# Side-chain replacements in an antibody Fv against a phage tail assembly chaperone

The binder covered a largely helical surface of the phage XkdN-like tail assembly chaperone protein (TAC) from Aneurinibacillus, where exposed hydrophobic side chains lay among polar residues and beside a charged loop.

Target sequence: MAIVNIQDVIAKRKAKVEEKIATVYIPSLEGEIKIKAPSREDLREYDHALVYERTKENDSEVLQKATEKIILRNVVEPNLKDKDLIEALGCKKNPSAVVQEFFEVVEIPQVALFILNLAGRDNAAPVRLVDDLKN

Starting Fv: VH: QVQLQQSGPRLVRPSQTLSLTCAISGDSITNIGVYWSWIRQSPSRGLEWLGRTFYVDEWKNDYAVSVKSRITVNPDTSRNQFTLQLNSVTPEDTALYYCARKSGYLIDWGKDYWGQGTLVTVSS VL: QSALTQPASVSGSPGQSITISCTGTSSDLEKFLGVTWYQQHPDKAPKVLLYYLVIRPSGVSSRFSGSKSGNTASLTISGLQAEDQADYHCSSNGKEEPLVFGGGTKLTVL

Predicted complex (target, then binder):
């Protein structure tokens, strides 16, 4: 058993940056999309919006914007930021509105929850002490 | 497991103060983004949200417009509980009172926790 | 008086489908995704049946489904069963209050 070398560490960290991806069936589209787990930064922004930015007067608007943002950032395929798609859906002035035009109203919360649940997966192996292997 | 246990008198005379306590186990009252709420139910008005207390950098309260001149909801961090005080009660305040833990986080909205309910009668 | 209007009662026979409506009195519900449905059996606290319009918590039967059209949210119960006899409440954000309930709907199965 050898001490790690720096090139192996670099390779493993580049592979770890590879995102967790899932495929989700969307009934209204009769097709599948691919979603990824949100980054820690995306989760902090989402949590901040829901906990700190909400007031009793703007609650639904903040919730809607946070939900659309997490979807827009974390749907990998198709590219919801595609300029041709945005123009075709009439969203040039407000590109984030593409989420409301692309999905049915009842699909939006479900997609958001699938994305958020991907962030909760943790399959990292535990750290352990290496025993004396030379008896 | 989160559990809410209510206590307080079941009979209150008109013009007096209704006081109820909700003790929390399995969670901390200082849990950020959690709303510690009071809701009542009567045959004539159904479910009626009364108010909440919650911690976000500081303690904050929101109260229903219909009762905000008479209501106070206070946290008690040392006992891990919160209270309802409703002043100057009338017979129209007769209702089944619930405390509830409601999350501000969407992923947890399906995980409401409610107390057992306290039927409070306001009568001479 | 409630900002959310529900029918006072609905009834159905076992095996039928029924729908309970929840209509807002303002345009805010039309944009709103935060509708929650509660089921309440006698002498028990309300239980979340659906949240965020359509999401069933773990343990809630797929016979319960939600939808929205304009400022009306709807709860549909398919394959009606005797144990579905209960009160049903909707809730949403209000203009001046973070939580507003509908007046409730008594479902009778028979």
């Amino acid at each position: 058993m050898a001490i790690v070398n720096i090139q192996d560490v670099i390779a493993k960290r580049k592979a770890k940056v590879e995102e967790k991806i899932a495929t989700v069936y969307i009934p209204s589209l009769e097709g599948e999309i691919k979603i990824k787990a949100p980054s820690r930064e995306d989760l902090r922004e989402y949590d901040h919006a829901l906990v700190y930015e909400r007031t009793k007067e703007n609650d639904s608007e903040v919730l809607q914007k946070a939900t659309e943002k997490i979807i827009l950032r974390n749907v990998v395929e198709p590219n919801l930021k595609d300029k041709d798609l945005i123009e075709a859906l009439g969203c040039k002035k407000n590109p984030s509105a593409v989420v409301q035009e692309f999905f049915e109203v009842v699909e939006i919360p479900q997609v958001a929850l699938f994305i958020l649940n991907l962030a909760g997966r943790d399959n990292a192996a535990p750290v352990r002490l290496v025993d004396d292997l030379k008896n | 497991q989160v559990q809410l246990q209510q206590s307080g008198p079941r009979l209150v005379r008109p013009s007096q103060t209704l006081s109820l306590t909700c003790a929390i186990s399995g969670d901390s009252i200082t849990n950020i983004g959690v709303y510690w709420s009071w809701i009542r139910q009567s045959p004539s008005r159904g479910l009626e949200w009364l108010g909440r207390t919650f911690y976000v950098d500081e303690w904050k309260n929101d109260y229903a417009v219909s009762v905000k001149s008479r209501i106070t909801v206070n946290p008690d961090t040392s006992r891990n509980q919160f209270t309802l005080q409703l002043n100057s009660v009338t017979p129209e305040d007769t209702a089944l009172y619930y405390c509830a833990r409601k999350s501000g986080y969407l992923i947890d909205w399906g995980k409401d926790y409610w107390g057992q309910g306290t039927l409070v009668t306001v009568s001479s | 008086q409630s900002a959310l209007t529900q029918p006072a009662s609905v009834s159905g026979s076992p095996g039928q489908s029924i729908t309970i409506s929840c209509t807002g009195t303002s345009s805010d519900l039309e944009k709103f995704l935060g509708v929650t449905w509660y089921q309440q059996h006698p002498d028990k606290a309300p239980k979340v049946l659906l949240y965020y319009l359509v999401i069933r918590p773990s343990g809630v039967s797929s016979r319960f489904s939600g939808s929205k059209s304009g400022n009306t949210a709807s709860l549909t119960i398919s394959g009606l069963q005797a144990e579905d006899q209960a009160d049903y409440h909707c809730s949403s954000n209000g203009k001046e209050e973070p939580l507003v309930f509908g007046g409730g709907t008594k479902l009778t199965v028979l």

Residues were numbered sequentially along each chain, without an antibody numbering scheme. Each step was made on the current lead and compared with it. All structures and effects on binding were computed rather than measured, and may be mistaken.

## The interface edge and the light-chain loops

In step 1, light-chain E96R in CDR-L3 was predicted to leave binding about the same, and was not kept. Glutamate and arginine alike only grazed target K56, probably too loosely for the charge reversal to matter. Elsewhere, heavy-chain L106 lost its contact with target L113.

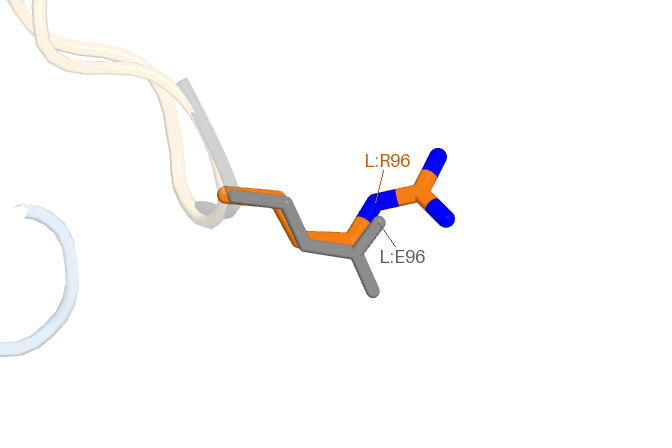
Light-chain E96R, with the old side chain in gray and the new in orange; target residues, blue in these close-ups, were too distant to be drawn here. Here and below, any dashes link polar atoms that lie close in one sampled model; a bond that most other predictions lack is treated as absent in the text.

Step 2, heavy-chain G33F in CDR-H1, was computed to be unfavorable and was discarded. The glycine had just reached target V51, whereas the variant could not be placed reliably on the target. A phenyl ring may have lacked room, or the loop may have needed the flexibility of glycine.

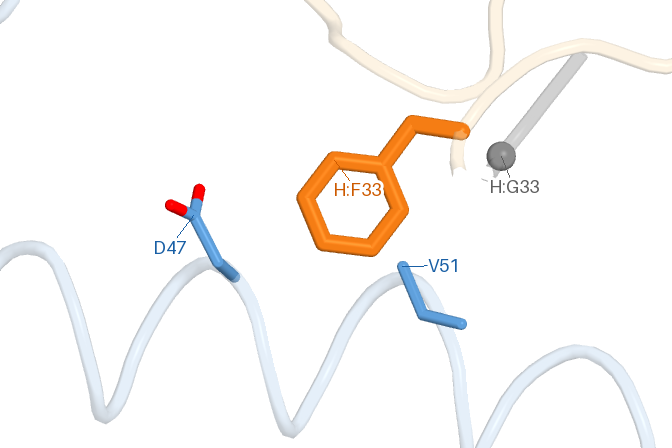
Heavy-chain G33F beside target D47 and V51.

Step 3 combined light-chain L33T and Y52I, and the variant was predicted to bind worse. Light-chain L33 had lain at the fringe of target V105 and I108, while light-chain Y52 had rested against target L63 and P109 and hydrogen-bonded to T67. No dependable bound structure emerged. Loss of the tyrosine's ring and hydroxyl was a plausible cause, but the effects of the replacements could not be separated. Neither was kept.

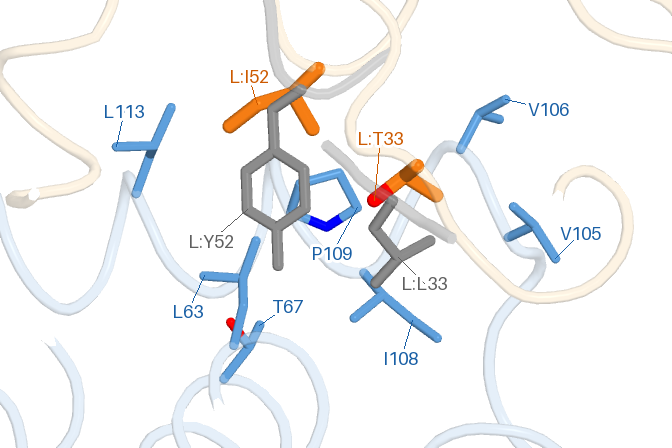
Light-chain L33T and Y52I among target L63, T67, V105, I108 and P109.

Light-chain E96D, in step 4, was expected to have little effect on affinity. The shorter acid remained only marginally in touch with target K56, and heavy-chain I107 gained a contact with target R121. The starting design remained the current lead.

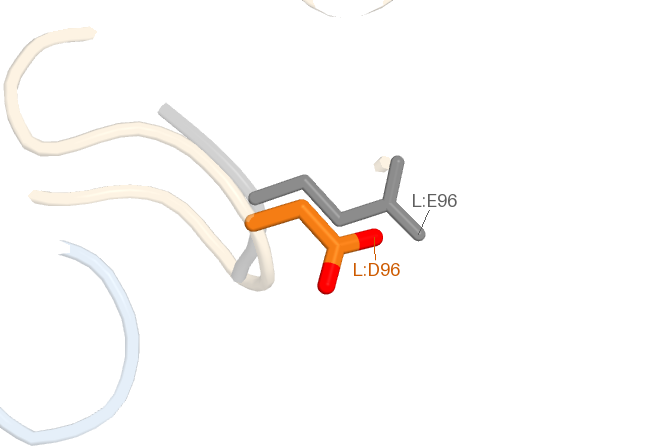
Light-chain E96D, with no target residue near enough to be drawn.

In step 5, light-chain G34D in CDR-L1 was computed to be favorable, and the variant became the current lead. Glycine had scarcely reached target L63. Aspartate lay against that leucine and formed a salt bridge with target R54, gains that apparently outweighed its proximity to the like charge of target D59.

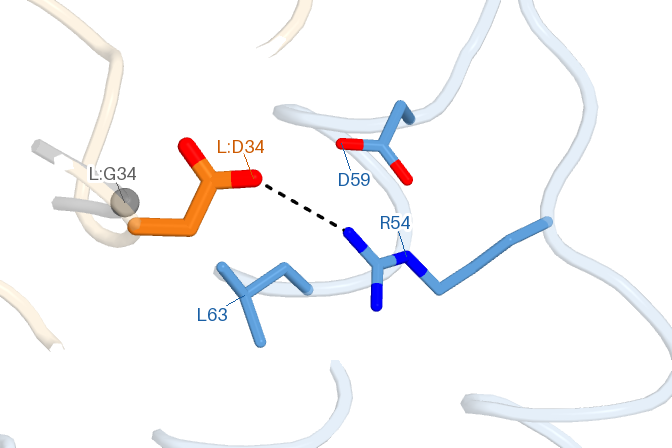
Light-chain G34D with target R54, D59 and L63.

## The patches around target V51 and V106

Step 6 introduced heavy-chain V56T in CDR-H2, which was computed to be neutral and was not retained. Threonine, similar to valine in size and branching, preserved the contacts with target V51 and Y52, suggesting that shape mattered more here than a wholly nonpolar side chain. Neighboring heavy-chain D57 lost contact with target Y52.

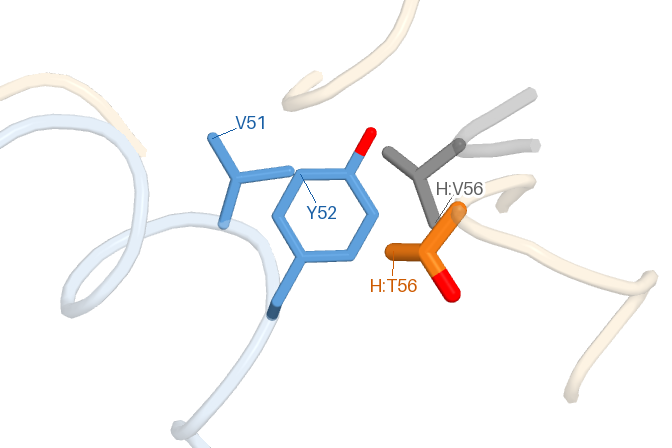
Heavy-chain V56T against target V51 and Y52.

With heavy-chain Y105W in CDR-H3, the step 7 variant was predicted to bind about as well as the current lead. Both rings lay against target D47 and V51, so the larger indole found no new partner. Tyrosine was kept.

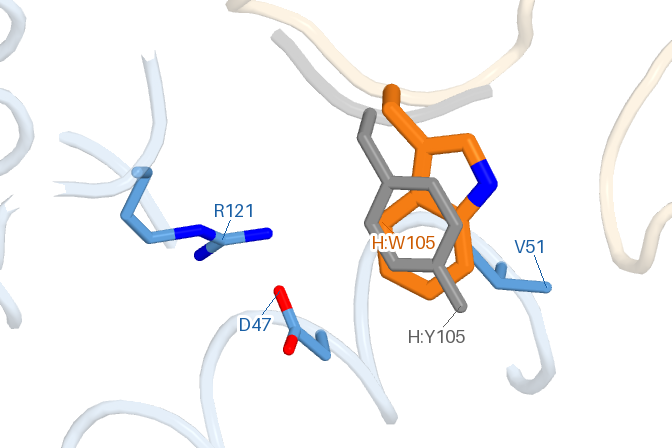
Heavy-chain Y105W with target D47, V51 and R121.

Step 8, light-chain V54W in CDR-L2, was expected to reduce affinity sharply and was rejected. Valine had fitted against target V106 and Q110, but with tryptophan the position of the Fv on the target became uncertain. The bulky ring was probably hard to accommodate where a compact side chain had sat.

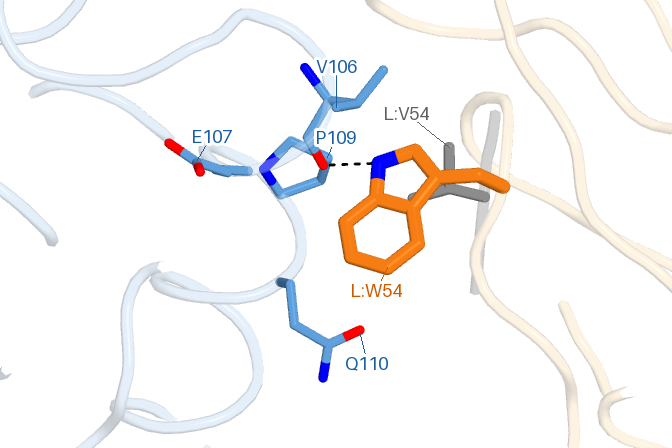
Light-chain V54W beside target V106, E107, P109 and Q110.

In step 9, heavy-chain G104V in CDR-H3 was expected to enhance affinity and was carried forward. In the preceding lead, glycine had made only glancing contact with target L50 and R54. Valine settled against L50, and the backbone hydrogen bond to R54 seen in the starting design reappeared. The added side chain probably buried exposed hydrophobic surface, and may also have steadied the loop.

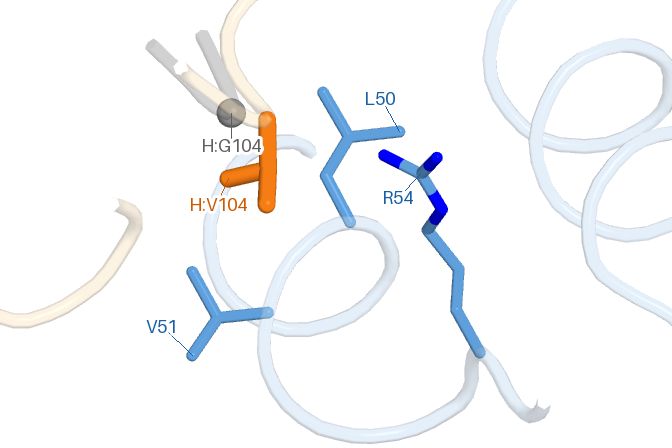
Heavy-chain G104V with target L50, V51 and R54.

Step 10 repeated light-chain V54W on the new lead; the variant was predicted to bind worse and was dropped. This time tryptophan could be placed. It kept valine's contacts with target V106 and Q110 and added a hydrogen bond to the V106 backbone. These contacts did not explain the decline, although both tests pointed to a preference for the smaller residue.

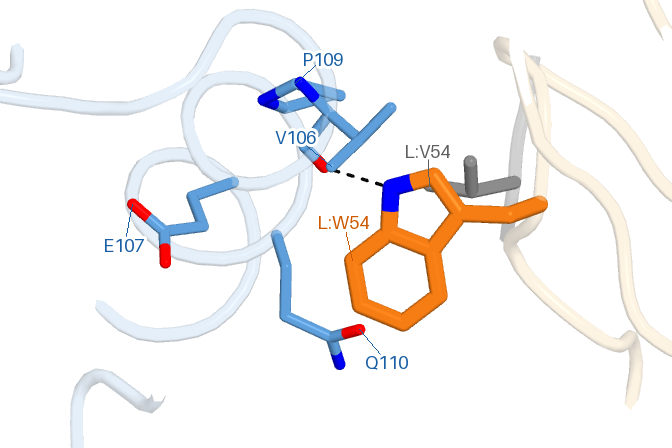
Light-chain V54W in step 10, with target V106, E107, P109 and Q110.

## The light-chain contacts near target Q64 and P109

Step 11 paired light-chain F32T with light-chain I55L. The variant was predicted to bind better and became the current lead. Phenylalanine had held no consistent target contact in the preceding lead, and threonine lightly brushed target S60 and Q64. Leucine retained isoleucine's contacts with target P109 and L113 and also reached Q110. In addition, light-chain L33 gained a backbone hydrogen bond to target Q64 and came to rest on target I108 and P109. The light-chain loops thus seemed to seat more closely, but neither replacement could be credited alone.

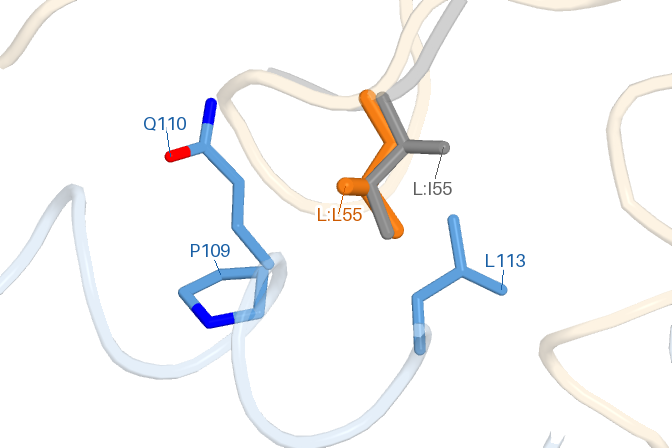
Light-chain I55L against target P109, Q110 and L113.

Light-chain K31Y in CDR-L1, tested in step 12, was computed to be unfavorable and was not adopted. The lysine residue had made a backbone hydrogen bond to target Q64, which tyrosine merely skimmed. New hydrogen bonds from light-chain Y52 to target T67 and from light-chain N93 to the backbone of target S60 apparently did not compensate. Because the lost bond involved backbone, the replacement may have shifted the loop.

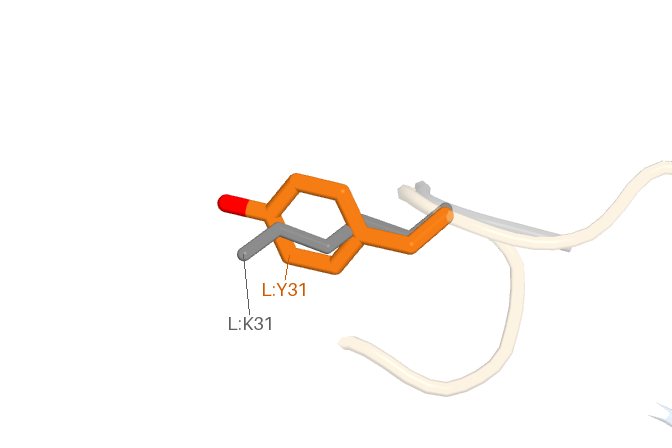
Light-chain K31Y, with no target residue within drawing distance.

## The surface facing CDR-H3 and CDR-L2

In step 13, heavy-chain Y105N left predicted affinity essentially unchanged and was not kept. The ring's contacts with target D47, L50 and V51 gave way to a hydrogen bond to D47. Meanwhile, heavy-chain I107 reached target L116, and light-chain Y52 both touched and hydrogen-bonded to target T67. These gains may have offset the lost aromatic surface.

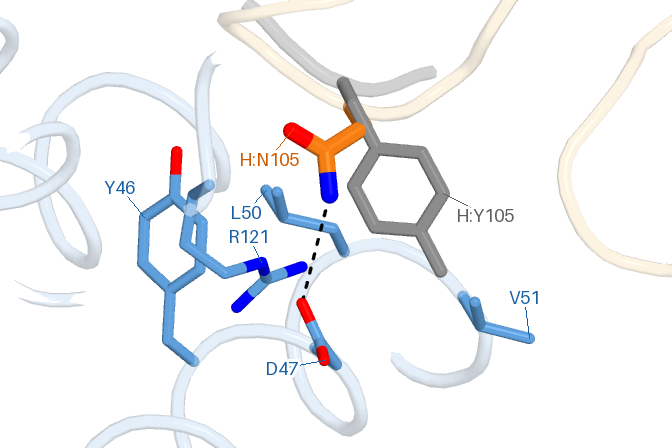
Heavy-chain Y105N with target Y46, D47, L50, V51 and R121.

Step 14 combined heavy-chain I107N with light-chain L55H, a pair expected to reduce affinity greatly, and neither was retained. Isoleucine had lain against target L113, R121 and D122; of these, asparagine kept only R121, while hydrogen-bonding to target N117. Histidine preserved leucine's contacts and added hydrogen bonds to the backbone of target P109 and Q110.

Elsewhere, light-chain L33 lost its hold on target Q64, and light-chain D34 lost a hydrogen bond to target S60 and approached the like-charged target D59. Heavy-chain L106 gained contact with target L113, and light-chain N93 bonded to target S60. Burying polar groups around target L113 probably cost more than the new bonds returned, although neither replacement was tested alone.

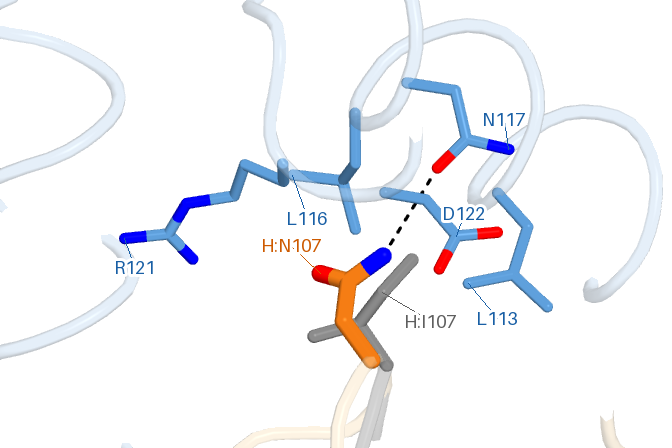
Heavy-chain I107N among target L113, L116, N117, R121 and D122.

## The interface as a whole

The best design was the lead from step 11, carrying heavy-chain G104V and light-chain F32T, G34D and I55L. It was predicted to bind far better than the start, and its interface was modelled with moderate confidence.

Final Fv: VH: QVQLQQSGPRLVRPSQTLSLTCAISGDSITNIGVYWSWIRQSPSRGLEWLGRTFYVDEWKNDYAVSVKSRITVNPDTSRNQFTLQLNSVTPEDTALYYCARKSVYLIDWGKDYWGQGTLVTVSS VL: QSALTQPASVSGSPGQSITISCTGTSSDLEKTLDVTWYQQHPDKAPKVLLYYLVLRPSGVSSRFSGSKSGNTASLTISGLQAEDQADYHCSSNGKEEPLVFGGGTKLTVL

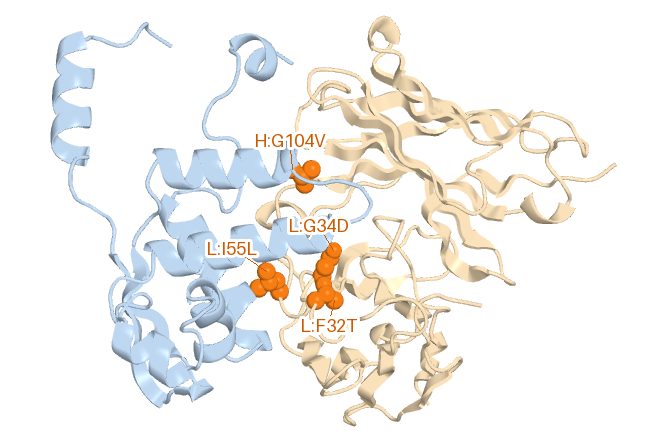
The final complex, with the target in pale blue, the binder in pale orange and side chains that differ from the start as orange spheres.

The predictions favored aliphatic side chains of modest size on the target's hydrophobic patches: heavy-chain V104 on target L50, heavy-chain I107 and light-chain L55 around target L113, and light-chain L33 and V54 around target P109. Aromatic heavy-chain W109 and light-chain Y52 covered target L63.

Polar contacts complemented these patches, with heavy-chain R52 pairing with target D59 and light-chain K31 and L33 making backbone hydrogen bonds to target Q64. Aspartate was preferred to glycine at light-chain position 34, although in the final model it engaged target S60 rather than R54. Light-chain position 96 tolerated either charge, heavy-chain position 56 accepted threonine, and heavy-chain position 105 accepted tryptophan or asparagine, all without gain.

The predictions argued against large rings at heavy-chain position 33 and light-chain positions 31 and 54, and against combining light-chain L33T with Y52I. They also disfavored jointly replacing the aliphatic residues around target L113 with polar ones, even when those formed new hydrogen bonds.